Shaping a nanobody against gas vesicle protein GvpL/GvpF

Our target is the gas vesicle protein GvpL/GvpF from Thermomonosporaceae, or possibly one domain of it.

Target sequence: MTASANGARPAGEGPPVEETACYVFGIVPAGTRLPDDLLGLDGEPVRLVERGGVAAIVGGIAPRGPLGARDELLAHEDVVAAAAEAEVILPFRFGAVVTADDAVAQELLAPHHAWFADVLSDLRGRREFVVTGDYREEAVLREIMTERPEVADLRAEIGDLPVEASYGERIQLGEAVVRALDDKRAVDTDTLLAALEPHTVAAALRDPSGEAAAANVAFLVADDDRPSFEDAVDALGERWADRVSLRLLGPLAPYDFVPILEEV

Starting nanobody: EVQLVESGGGLVQPGRSLTLSCAASGFKVKYQQVGWYRQAPGKQRELVAAITPLKSRYADSVKGRFTISRDNAKNSIYLQMNSLRPEDTALYYCARDDRSSWYDYDVWGQGTQVTVSS

Computed backbone of the complex, before any changes:
Amino acid sequence: MTASANGARPAGEGPPVEETACYVFGIVPAGTRLPDDLLGLDGEPVRLVERGGVAAIVGGIAPRGPLGARDELLAHEDVVAAAAEAEVILPFRFGAVVTADDAVAQELLAPHHAWFADVLSDLRGRREFVVTGDYREEAVLREIMTERPEVADLRAEIGDLPVEASYGERIQLGEAVVRALDDKRAVDTDTLLAALEPHTVAAALRDPSGEAAAANVAFLVADDDRPSFEDAVDALGERWADRVSLRLLGPLAPYDFVPILEEV
Amino acid sequence: EVQLVESGGGLVQPGRSLTLSCAASGFKVKYQQVGWYRQAPGKQRELVAAITPLKSRYADSVKGRFTISRDNAKNSIYLQMNSLRPEDTALYYCARDDRSSWYDYDVWGQGTQVTVSS
């Protein structure tokens, strides 16, 4: 059973759970301590299944239809976040189900032990943050009009013409503006990377959240570098205040920095 | 448009080497998860190697013999395949992993054939 851990899933998209099984939240170092009041799916307590130096965070799950309800997604995220706060986690995508604890130990942990340990070591002391930016519509359109004479010319051709006399030009203008935004996003994202990436271990680009999104970038930041990273975000935010609204999200579980694990 | 184009496959003798290339367009390989996969006749497609902004991963069957790398200036990823064996014979694909999908893969190349035979 394969599942993605990125973003929310609509209810009913995953395969059904046909028998009582183990839901797997992610991989942590053996001996990781989690909050005593932490509950998984269905309010079931979480536990560790250990093998060697690593452990899986698991919880029981009863037979049911496909996973994907909002409360299930929130429970998954709560467990992953708590583990990330405690020490470090290699987070699994939502919906990883294994038949039993013995299968977790023998079929998930044992074959991948060296890989899990290596990834946890790389993630230790590092946190994911996401920086998003949204264009201020009036400012970015003004920039485009100034920078692109062809867009300015199309708008001038439309002027105050009736809609019926300018249908083609209005379509062309809309398409030209979308292309201009795409190009500007690429340039502005490069500027953001140049300003922030020196304060980070790694960066990963996320898909834009919409046509007006200026940037959507995940960063892996060492704990010691967090203050300089946050200062750089603030400085860029001040520099861009009249054109791009920046937000800093995190710390988050490091989904953007771990490869997809093949199914067990 | 997001595209991946593989090249470099061919017929080689056991023990020899090949380098596969994957040219990407529409996204930057530096900031994405990209991998090499292979499918031999009658078998399921399997991961060979993956590279993320943080680290590389290899299937056990190729560890020590294959190396994944990327060239950010050319926006390409490579698979250096050393000490090739007949069981490495397969159609090799480059893929970008879709982190927003249940099915893991949003963009695939056409594939390049590697045949290891004496």

The site spans target helices carrying W115, V119 and D122, strands carrying V201 to R206 and L220, and a loop from Y255 to E262. Numbering is sequential along each chain, with no antibody scheme. Every structure and every change in binding here comes from computation, not from measurement.

What happens with Q33N+R57Y, which shortens an amide in the binder's CDR1 loop and puts a ring in CDR2?

Prediction: The pair is expected to help. Q33 hydrogen-bonds to the target backbone at V258, while N33 also reaches that of D256. Y57 keeps arginine's packing against target W115 and P259, adds V119 and hydrogen-bonds to D122. The pose shifts, and either replacement could be responsible. Both enter the running best.

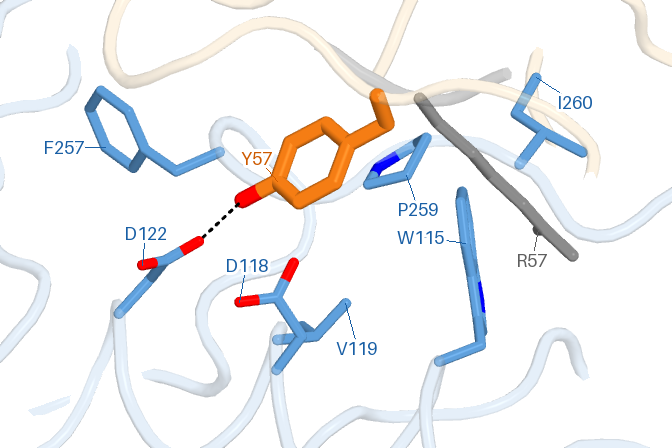
R57Y near target W115, V119, D122 and P259, with the old side chain gray, the new one orange and target residues blue. Here and below, any dashes link polar atoms that lie close in one sampled model; the text follows the consensus of the predictions, so the two can differ.

How does N33P+T52I fare, with two polar side chains turned nonpolar?

Prediction: This candidate comes out behind and is dropped. In CDR2, I52 extends threonine's contact with target F257 to V258 and P259, but P33 has no steady partner. Proline cannot donate the hydrogen bonds that N33 makes, which may outweigh the extra packing.

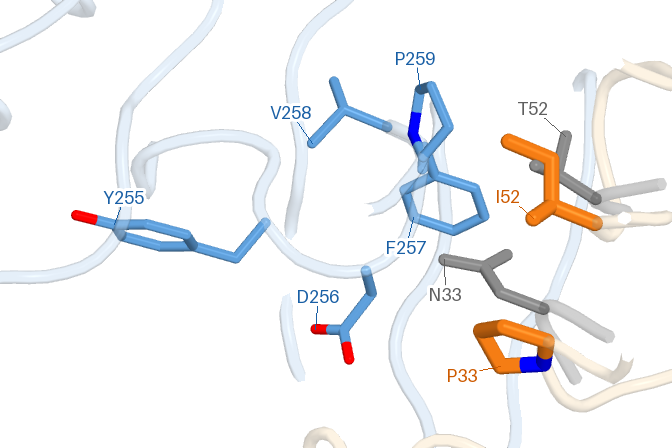
N33P+T52I beside the target stretch from Y255 to P259.

What about R99I+D104E, removing a positive charge and lengthening an acid in CDR3?

Prediction: Binding is expected to stay about level, so the running best stands. I99 packs against target Y255 and D256 as arginine does. A backbone hydrogen bond to target R206 disappears, but so does a like charge near target R93, and these may offset each other. Binder position 104 only grazes the target either way.

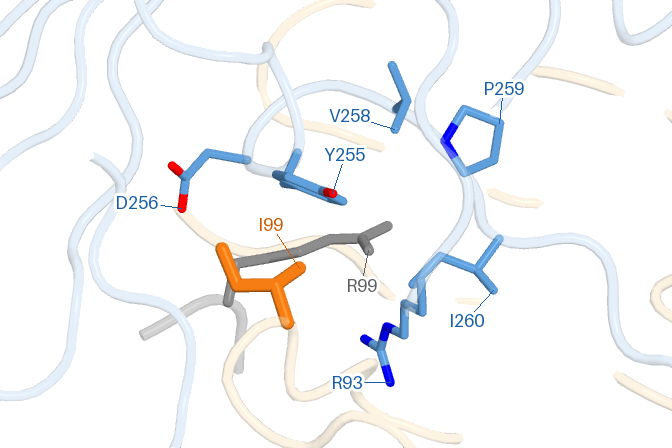
R99I with target R93, Y255 and D256.

Suppose CDR2 takes two aliphatic side chains, T52M+Y57I. What follows?

Prediction: A loss is predicted, and neither is kept. M52 lies against target P259 where threonine meets F257. I57 retains target W115 and P259 but gives up tyrosine's contacts with V119 and D122. In the shifted pose, binder N33 also loses its bond to the target's V258 backbone, so the cost may be shared.

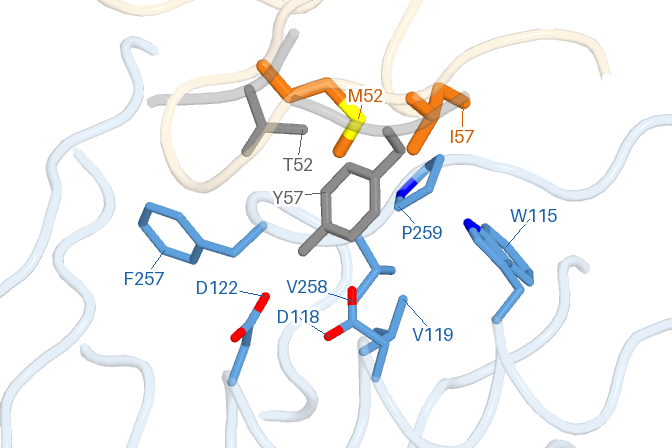
T52M+Y57I among target W115, V119, F257 and P259.

And Y57W alone, with its larger ring system?

Prediction: The model finds little difference, and tyrosine stays. W57 keeps target W115 and P259, exchanging the V119 contact and D122 hydrogen bond for packing on L261. This suggests that a broad aromatic face matters more here than the hydroxyl.

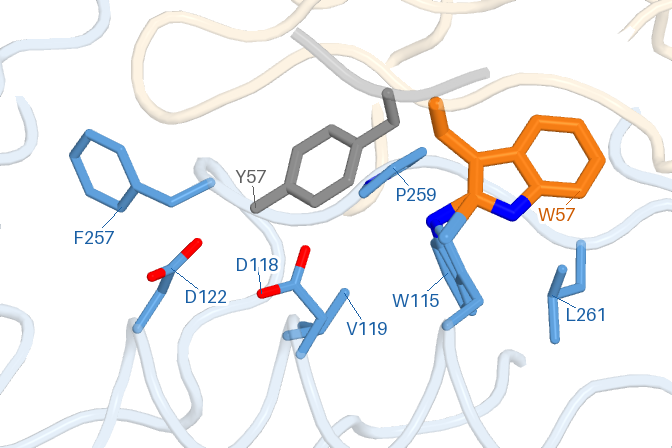
Y57W near target W115, D122, P259 and L261.

What do we expect from L54F+R99N, a ring in CDR2 and a short amide in CDR3?

Prediction: Together they are predicted to stabilize the complex. L54 touches target D122 and L220, whereas F54 also reaches L123, R126, V201 and F257, apparently filling a largely hydrophobic pocket. N99 hydrogen-bonds to target D256 and removes arginine's charge near R93. As the pose adjusts, binder N33 and Y57 gain bonds to the target backbone. We cannot divide the credit, and both replacements join the running best.

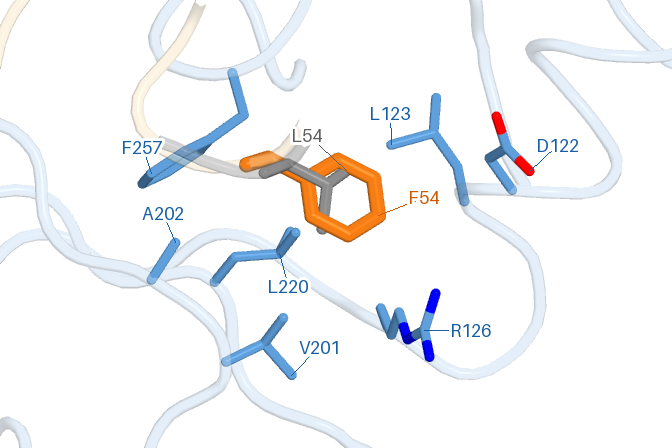
L54F with target L123, R126, V201, L220 and F257.

How does the complex respond to F54E+Y58M, an acid and a flexible nonpolar side chain in CDR2?

Prediction: The candidate is far less likely to bind, by the model, and is discarded. No reliable pose emerges, so its contacts are unknown. In the running best, F54 occupies the pocket and Y58 makes a backbone hydrogen bond with target W115. Burying a carboxylate in that pocket is plausibly costly, though Y58M may contribute.

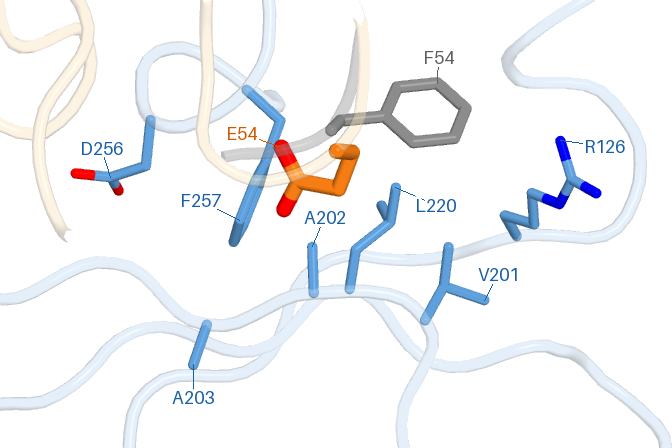
F54E, with the variant laid onto the earlier design's pose, near target R126, V201, L220 and F257.

What does the neighboring position make of a phenyl ring, in P53F?

Prediction: This is a large predicted loss, so proline remains. P53 rests on target A203, A204 and F257, while F53 trades A203 for A202. The binder shifts, and its Y31 loses both packing on target A204 and a backbone hydrogen bond with L205. The bulkier residue probably pries CDR1 away from this strand.

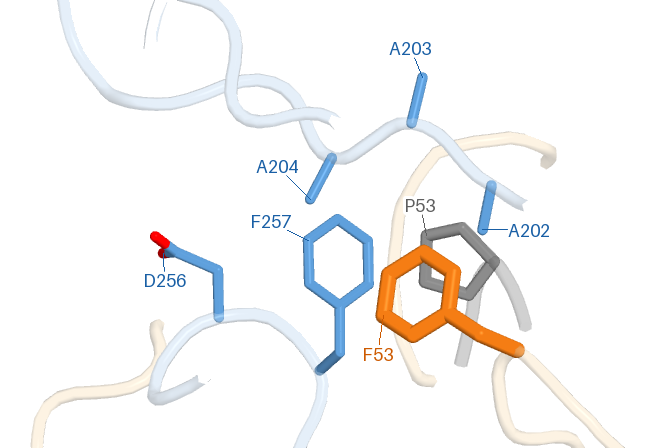
P53F beside target A202, A203, A204 and F257.

Where does Y103R leave us, exchanging a CDR3 ring for a positive charge?

Prediction: Predicted binding is about the same, and the replacement is not adopted. Y103 touches target A8 and makes a backbone hydrogen bond to R93, while R103 finds no lasting contact. Binder K28 also loses its salt bridge to target D190. These interactions seem to count for little in this pose.

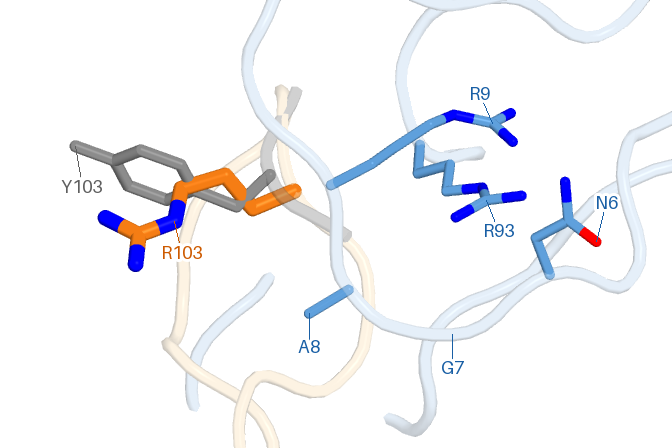
Y103R near target A8, R9 and R93.

What if a CDR3 acid becomes aromatic, in D97F?

Prediction: The candidate comes out ahead and becomes the running best. D97 only brushes target R93 and I260, but F97 packs against Y255, D256 and I260. A hydrophobic ring likely suits that surface better than an underused charge. The accompanying shift gives binder framework residue R45 a salt bridge to target E262, although binder Y57 leaves target W115. Here the gain traces to a single replacement.

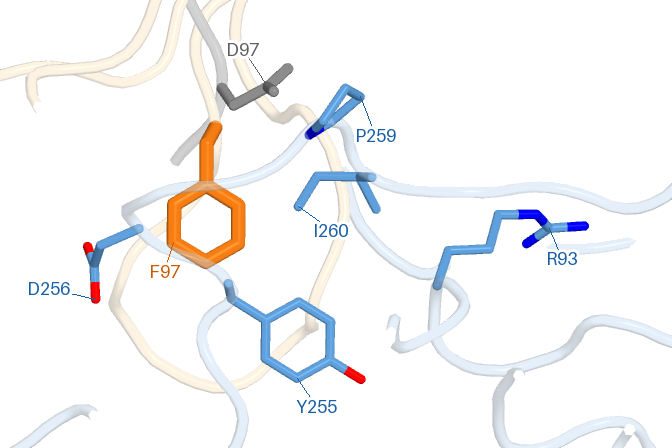
D97F with target Y255, D256 and I260.

How do two smaller side chains perform, in P53A+Y103N?

Prediction: They are expected to hurt and are left behind. A53 keeps target A204 and F257 but loses proline's contact with A203. In the current running best, Y103 lies against target H76, E77 and Y255 and hydrogen-bonds to E77, none of which N103 maintains. The earlier tolerance at 103 may therefore no longer apply, although either replacement could explain the result.

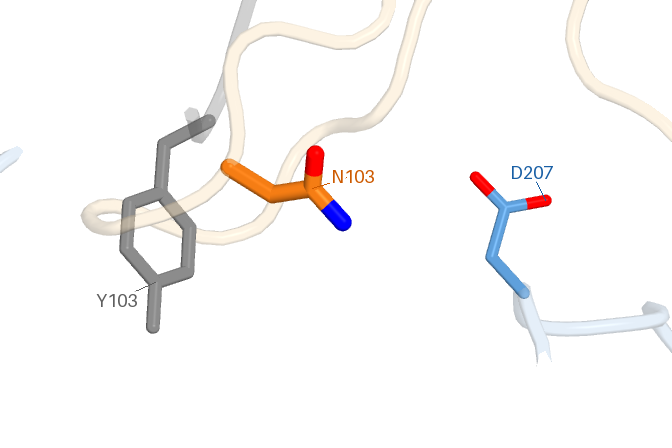
Y103N, with the old binder laid onto the new pose and target D207 drawn.

What happens when F54L+Y57R restores two starting residues in this newer setting?

Prediction: The pair is predicted to destabilize the complex greatly, and both rings stay. Of the target pocket, L54 retains only L220. R57 touches target W115 in place of tyrosine's V119, V258 and P259, and loses the bond to the F257 backbone. Binder N33 also lets go of the target loop. Salt bridges return at binder K28 and K30, apparently without compensating.

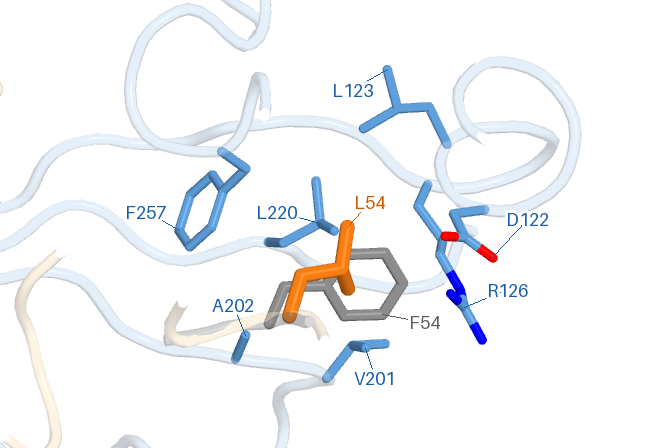
F54L among target L123, R126, V201, L220 and F257.

What of P53W+S101I, adding hydrophobic surface to both CDR2 and CDR3?

Prediction: It falls far behind in the prediction and is set aside. W53 leaves proline's target partners A203 and A204 and reaches D122, L123 and L220, where binder F54 sits in the running best. S101 scarcely meets target L73, whereas I101 contacts L90, F92, V258 and L261. These contacts belong to a different pose, suggesting that the earlier arrangement cannot hold the added bulk.

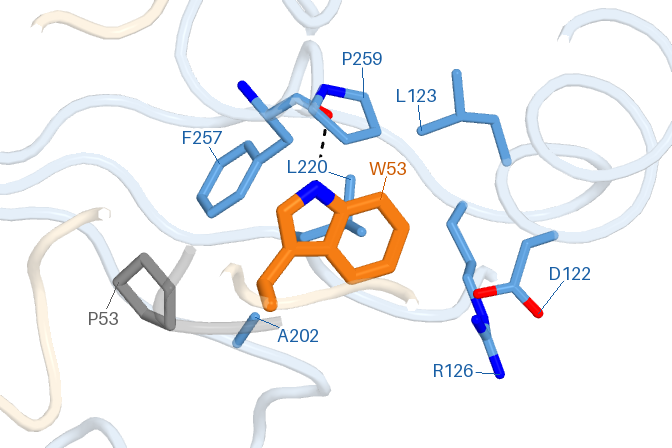
P53W near target D122, L123, A202, L220 and F257.

How about K55V+N99Q, removing a CDR2 charge and lengthening a CDR3 amide?

Prediction: By the model it is less likely to bind, so the running best is unchanged. V55 forfeits lysine's salt bridge to target D122 and only skims the target loop. N99 by now packs against target R206, while Q99 makes just glancing contact with D256. Binder N33 and R45 lose contacts too as the pose moves, and neither replacement can be singled out.

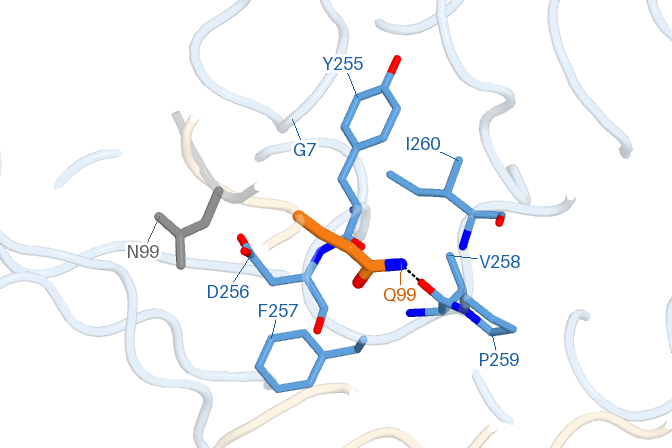
N99Q beside the target loop from Y255 to I260.

The best design overall carries Q33N+L54F+R57Y+D97F+R99N. It shows a large predicted gain over the start, with a confidently modelled interface.

Final sequence: EVQLVESGGGLVQPGRSLTLSCAASGFKVKYQNVGWYRQAPGKQRELVAAITPFKSYYADSVKGRFTISRDNAKNSIYLQMNSLRPEDTALYYCARFDNSSWYDYDVWGQGTQVTVSS

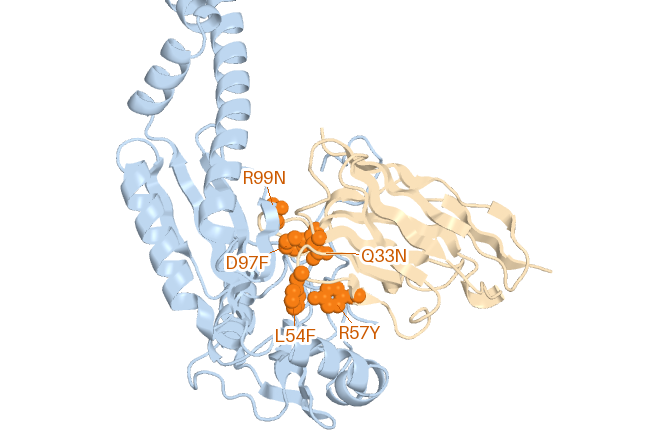
The whole final complex, with the target pale blue, the binder pale orange and side chains that differ from the start as orange spheres.

So what does this target want? The predictions favor aromatic side chains at three binder positions: phenylalanine at 54 for the pocket around target L123, V201, L220 and F257, tyrosine or tryptophan at 57 against target P259, and phenylalanine at 97 against target Y255 and I260. Only at 97 is the gain isolated. They also favor a compact proline at binder position 53, with binder Y31 and N33 hydrogen-bonding to the target backbone. Paired replacements give more tentative support to keeping binder K55 beside target D122, a short amide at 99, and binder Y103 beside target E77.

The predictions argue against bulk at binder position 53 and, less directly, against an acid at 54, proline at 33, or isoleucine or arginine at 57. The salt bridge from binder K30 to target E197 reappears in several losing candidates, so it seems a poor trade for close packing and backbone hydrogen bonds.